An arginine on one of the target's helices sat at the heart of this binding site, where the starting nanobody met it with an aspartate, a tryptophan and a methionine. The target was a sugar ABC transporter ATPase from Paraburkholderia, possibly just one domain of it. The structures and binding effects described here all came from computation, and none was measured in an experiment.

Target sequence: MIYASSARSASSIANCLEGRLPRVHTSRDGNTTELSVGSRPDESYFVTLTPNGHGSVIRVTHGASASNDPPEEELRYAVARCTT

Starting nanobody: EVQLVESGGGLVQAGGSLRLFCAASGFKGELIAWAWLRQAPGKRREWVADIFFTGVMMYADSVKDRFTISRDNAKNTVSLQMNSLKPEDTAIYFCARVEKTGGSTQWTPENVRTYWGQGTQVTVSS

Residues are numbered sequentially along each chain, without an antibody numbering scheme. The arginine was the target's Arg76, salt-bridged to the binder's Asp50. The binder's second recognition loop, CDR2, lay against that helix and made a backbone hydrogen bond to the target's N-terminal strand. The third loop, CDR3, reached the target's Glu74, Tyr77 and Arg81. Each step made one change to the baseline, meaning the best design up to that point.

The first step changed the binder's phenylalanine 52 to lysine. This CDR2 ring had rested against the target's Tyr77 and Ala80. With lysine in place, the target was predicted to be engaged far worse than by the baseline, and no reliable binding arrangement emerged. A flexible, charged chain was probably a poor substitute for a flat ring on this largely nonpolar patch, and phenylalanine stayed.

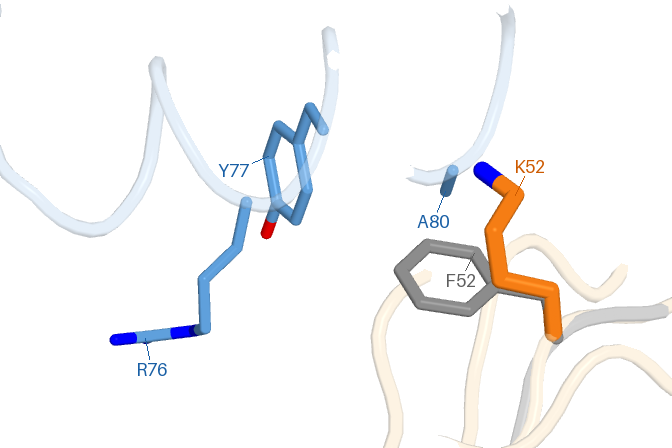
Phenylalanine 52 (gray) to lysine (orange), overlaid on the baseline pose, with the target's Arg76, Tyr77 and Ala80 in blue. These views use one predicted model apiece and draw its polar contacts as dashes; the text goes by what most predictions agree on, which may be fewer bonds.

Next came methionine 57 to isoleucine, at a CDR2 position that only grazed the target's Tyr3 and Ala4. The binder bearing isoleucine was predicted to engage the target more tightly, and it became the baseline. Isoleucine made equally little contact, but nearby the binder's Thr54 gained a hydrogen bond to the target's Thr84, and its Asp61 gained one to the backbone of the target's Met1. The binder's Met58 also traded the target's Ala80 for Ala4. The benefit may have been indirect, with a branched side chain settling the loop.

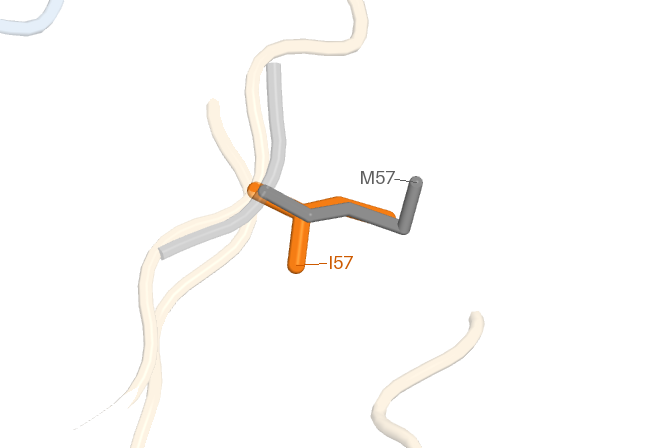
Methionine 57 to isoleucine, with no target residue near enough to draw.

Valine 56 to glutamate altered a CDR2 residue that nestled against the target's Ala80 and Thr84. The glutamate form was modelled as gripping the target far less tightly, with no dependable placement, and it was dropped. A likely reason was the cost of pulling a carboxylate away from water to sit against small, uncharged side chains.

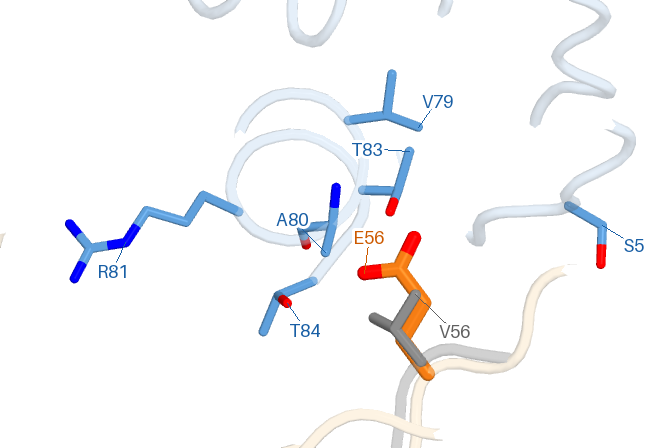
Valine 56 to glutamate, overlaid on the baseline pose near the target's Ala80, Thr83 and Thr84.

The binder's methionine 58 was then changed to tryptophan. The methionine had spanned the target's strand and helix, touching Ile2, Ala4, Arg76 and Val79. With tryptophan there, predicted engagement was far worse than for the baseline, and the complex was left poorly defined. The rigid double ring was probably too bulky for a space that methionine could bend into.

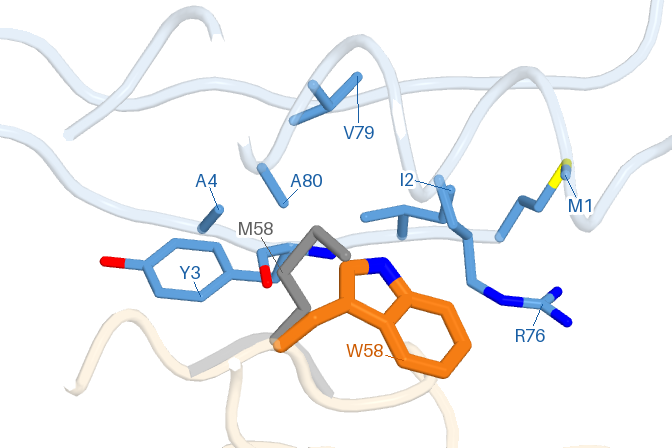
Methionine 58 to tryptophan, overlaid on the baseline pose among the target's Ile2, Ala4, Arg76 and Val79.

In CDR3, lysine 100 to proline replaced a residue with no lasting contact to the target. The binder bearing proline was expected to engage about as tightly as the baseline, so lysine was retained. Proline also stayed clear of the target, while elsewhere the binder's Lys64 came near the similarly charged target Arg59. The loop apparently tolerated a stiffer backbone here without profiting from it.

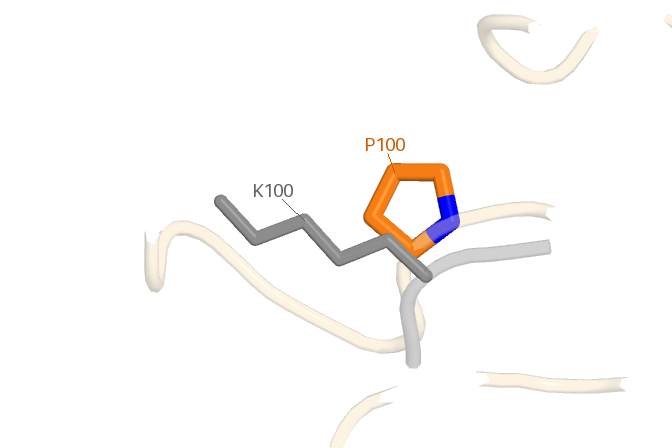
Lysine 100 to proline, with no target residue within drawing distance.

Phenylalanine 52 to arginine returned to the binder's ring beside the target's Tyr77 and Ala80. The arginine form was predicted to grip far less tightly and could not be placed with confidence. Although arginine's flat end can stack on aromatic rings, it fared like lysine, suggesting that this spot preferred a nonpolar surface to a positive charge.

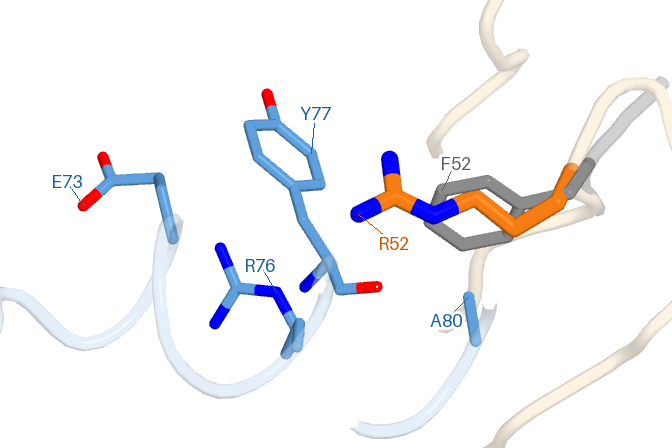
Phenylalanine 52 to arginine, overlaid on the baseline pose beside the target's Arg76, Tyr77 and Ala80.

The following step changed the binder's valine 56 to tyrosine, again at the contact with the target's Ala80 and Thr84. With tyrosine in place, computed engagement fell far below the baseline's, and no trustworthy arrangement was found. Tyrosine carries no charge, so charge alone could not account for both results at this position. Both replacements were larger than valine, which pointed to limited room.

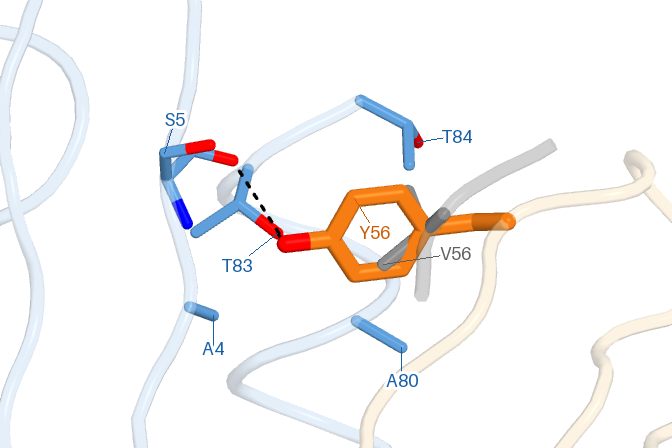
Valine 56 to tyrosine, near the target's Ala80, Thr83 and Thr84.

Tryptophan 107 to glutamate replaced a large CDR3 ring that lay against the target's Tyr77 and Arg81. The binder bearing glutamate was predicted to engage about as tightly as the baseline, which kept its tryptophan. Glutamate still touched Tyr77 and formed a salt bridge with Arg81, and the binder's Phe52 and Phe53 now met that arginine too. However, the binder lost contacts from Met58 to the target's Ala4 and from Val112 to Tyr77, along with the backbone hydrogen bond from its Thr105 to Arg81. The gains and losses plausibly cancelled.

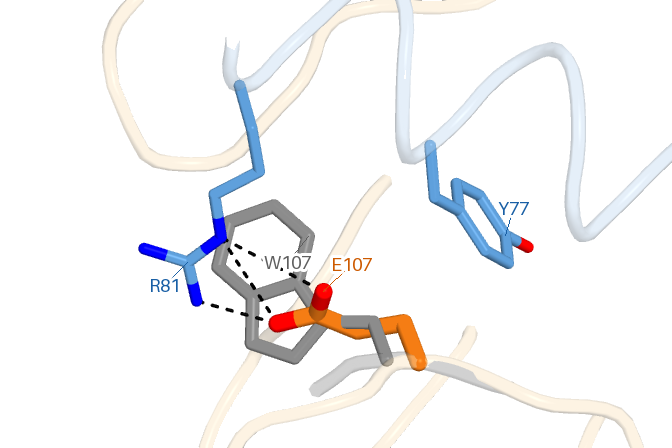
Tryptophan 107 to glutamate, with the target's Tyr77 and Arg81.

Tryptophan 107 to valine put a small hydrophobic residue where the ring had met the same two target residues. The valine form had a far weaker predicted grip than the baseline and no well-defined position on the target. Since glutamate had been tolerated, greasiness was evidently not enough. Valine may have been too short, and it had no charge to offer Arg81.

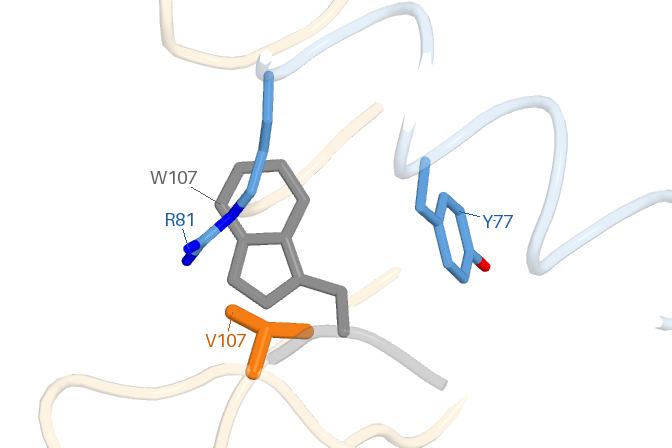
Tryptophan 107 to valine, overlaid on the baseline pose by the target's Tyr77 and Arg81.

Back in CDR2, threonine 54 to serine removed a methyl group from a residue that both touched and hydrogen-bonded to the target's Thr84. With serine in place, the target was engaged worse in the prediction, so threonine stayed. Serine kept both interactions, and the binder's Met58 regained the target's Ala80. The contacts did not explain the decline, though the methyl may have helped hold the hydroxyl in position.

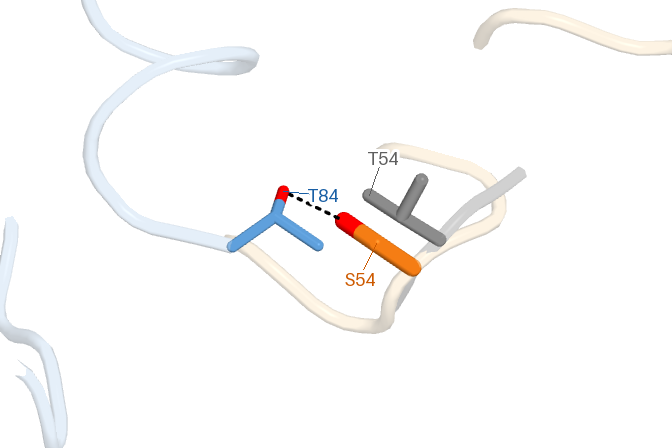
Threonine 54 to serine, next to the target's Thr84.

Valine 112 to methionine lengthened a CDR3 side chain that leaned on the target's Tyr77. The binder bearing methionine was computed to engage less tightly than the baseline and was set aside. The Tyr77 contact survived, and the binder's Met58 again picked up the target's Ala80, leaving no obvious culprit. One possibility was the cost of ordering a more flexible side chain.

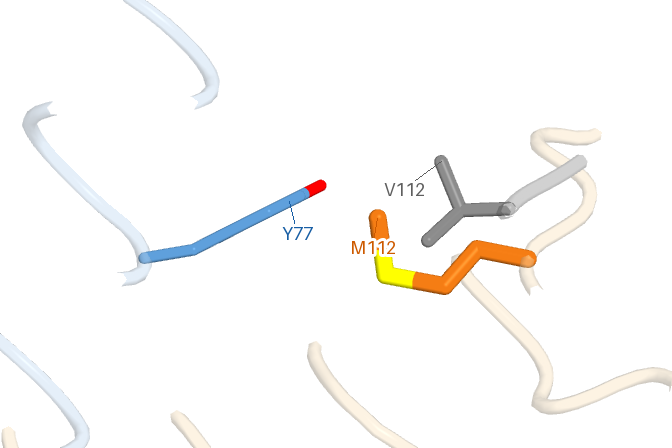
Valine 112 to methionine, next to the target's Tyr77.

Another step changed the binder's tryptophan 107 to isoleucine, once more opposite the target's Tyr77 and Arg81. The isoleucine form was predicted to grip far less tightly, and its placement was uncertain. Isoleucine and valine both branch right next to the backbone, whereas tryptophan and glutamate do not. Either that shape fitted poorly, or the target's arginine needed a ring or a negative charge as its partner.

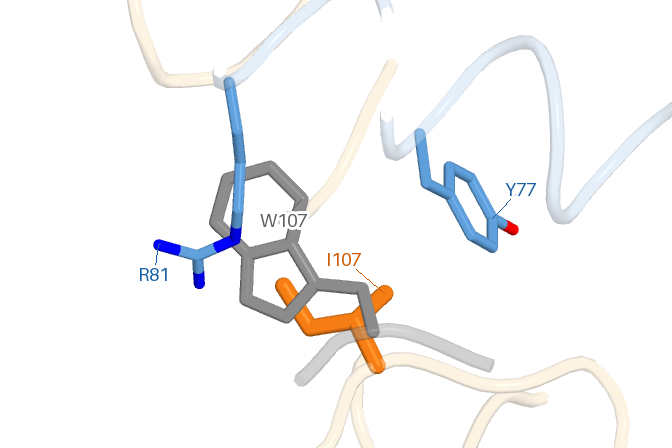
Tryptophan 107 to isoleucine, with the target's Tyr77 and Arg81.

Methionine 58 to phenylalanine revisited the binder residue lodged among the target's Ile2, Ala4, Arg76 and Val79. With phenylalanine there, modelled engagement was far worse than the baseline's, and no convincing complex formed. Taken with the tryptophan result, this suggested that the space between strand and helix could not accommodate even a single aromatic ring.

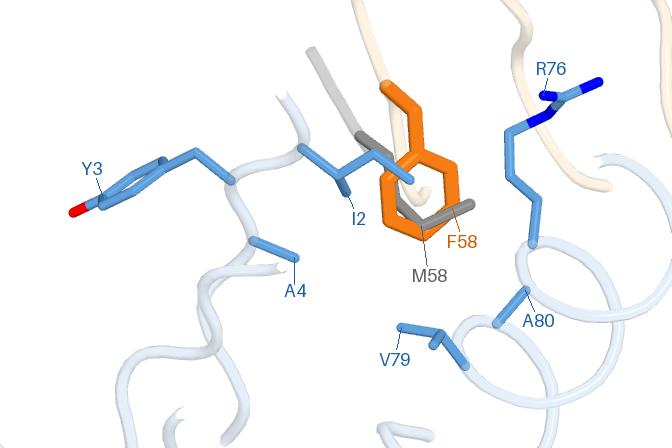
Methionine 58 to phenylalanine, among the target's Ile2, Ala4, Arg76 and Val79.

Methionine 58 to leucine followed, starting from those same strand and helix contacts. The binder bearing leucine was predicted to engage the target far more tightly, and it became the baseline, carrying Ile57 along. Leucine touched only the target's Arg76. The binder's Thr54 lost its hydrogen bond to the target's Thr84, and its Lys64 drew near the target's Arg59, another positive charge. These contacts did not explain so large a gain. Compact, less flexible leucine may simply have fitted with less strain than methionine or either ring.

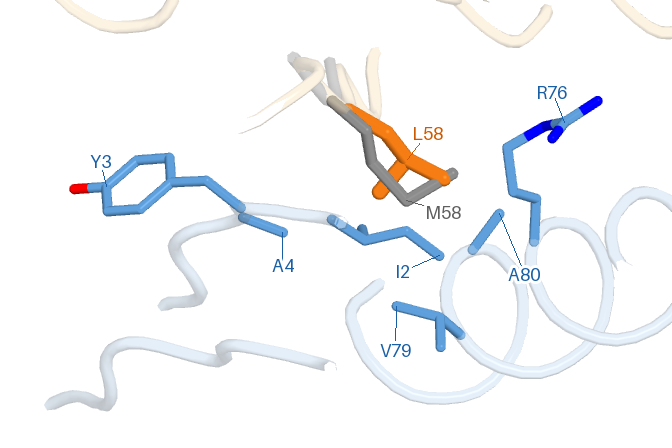
Methionine 58 to leucine, among the target's Ile2, Ala4, Arg76 and Val79.

Proline 109 to isoleucine changed a CDR3 residue that sat against the target's Glu74. The isoleucine form gripped more tightly in the prediction and was carried forward as the baseline. It kept that contact, reached the target's Pro71 and made a backbone hydrogen bond to Glu74, which the binder's Thr108 now touched as well. Proline lacks a backbone amide hydrogen, so replacing it probably helped by giving the glutamate a donor.

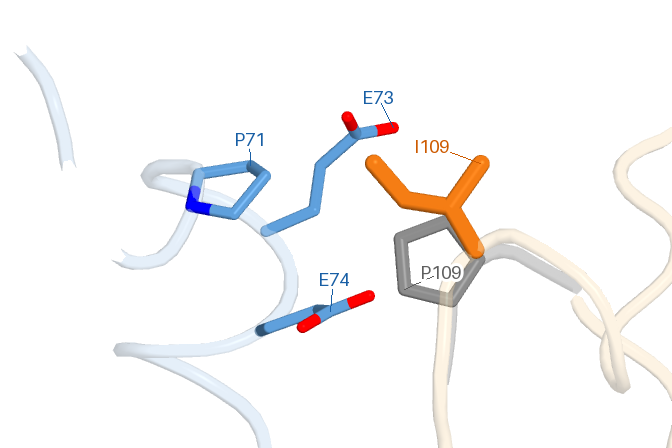
Proline 109 to isoleucine, with the target's Pro71, Glu73 and Glu74.

Valine 56 to tyrosine was then tried on this updated binder, where valine still met the target's Ala80 and Thr84. With tyrosine in place, predicted engagement was again far worse than the baseline's, without a credible binding geometry. The changes at binder positions 58 and 109 had apparently opened no room for a ring, and valine remained.

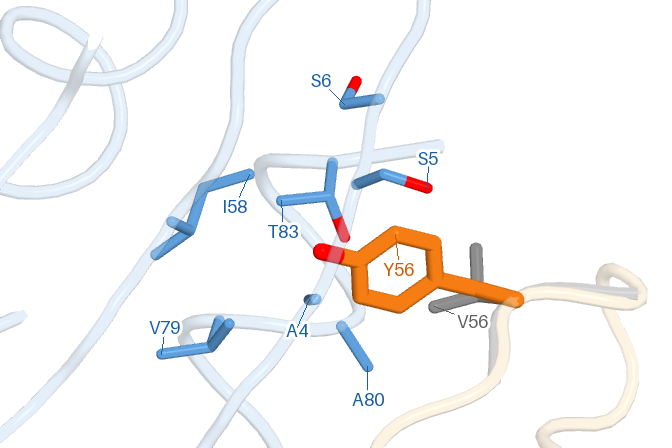
Valine 56 to tyrosine, overlaid on the baseline pose near the target's Ala4, Ser5, Ala80 and Thr83.

Isoleucine 109 to asparagine put a polar side chain where the binder touched the target's Pro71 and Glu74 and hydrogen-bonded to the latter. The binder bearing asparagine was expected to engage about as tightly as the baseline, so isoleucine stayed. Asparagine lost Pro71 but kept both interactions with Glu74, and the binder's Glu110 no longer sat close to that like charge. This supported the idea that the backbone mattered more here than the side chain.

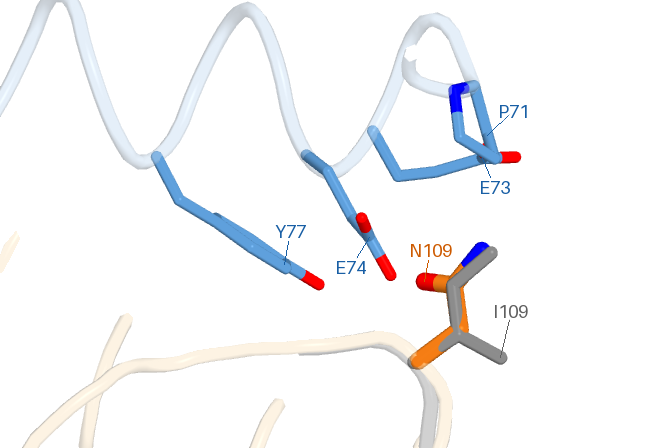
Isoleucine 109 to asparagine, with the target's Pro71, Glu73, Glu74 and Tyr77.

The best design overall combined methionine 57 to isoleucine, methionine 58 to leucine and proline 109 to isoleucine. It was predicted to bind far better than the starting nanobody, with a confidently modelled interface.

Final nanobody: EVQLVESGGGLVQAGGSLRLFCAASGFKGELIAWAWLRQAPGKRREWVADIFFTGVILYADSVKDRFTISRDNAKNTVSLQMNSLKPEDTAIYFCARVEKTGGSTQWTIENVRTYWGQGTQVTVSS

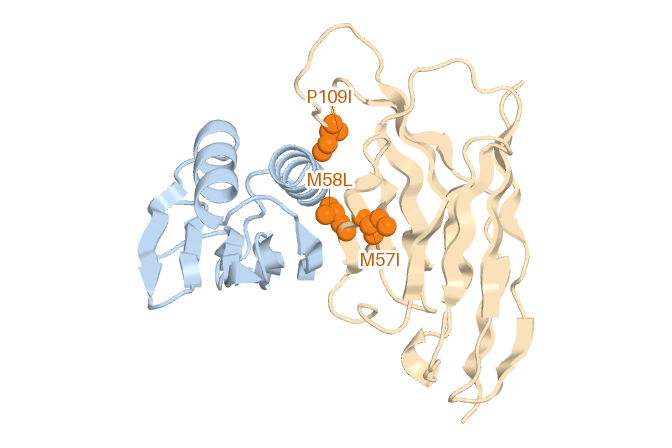
The final complex, with the target in pale blue, the binder in pale orange and the changed side chains as orange spheres.

For this target, the predictions favored a binder that covered the helix from Glu74 to Arg81 while holding on to the N-terminal strand. The binder's Trp47 and Asp50 met the target's Arg76, and its Tyr59 and Asp61 made backbone hydrogen bonds to the strand, although none of these was varied. In CDR2, the preferred residues were an aromatic phenylalanine at 52, threonine over serine at 54, a small nonpolar valine at 56, and branched aliphatic side chains at 57 and 58, with leucine at 58 bringing the largest gain. In CDR3, the predictions favored tryptophan or glutamate at 107 facing the target's Arg81, a residue at 109 able to donate a backbone hydrogen bond to the target's Glu74, and valine over methionine at 112. They weighed most heavily against a positive charge at 52, glutamate or tyrosine at 56, aromatic rings at 58, and valine or isoleucine at 107.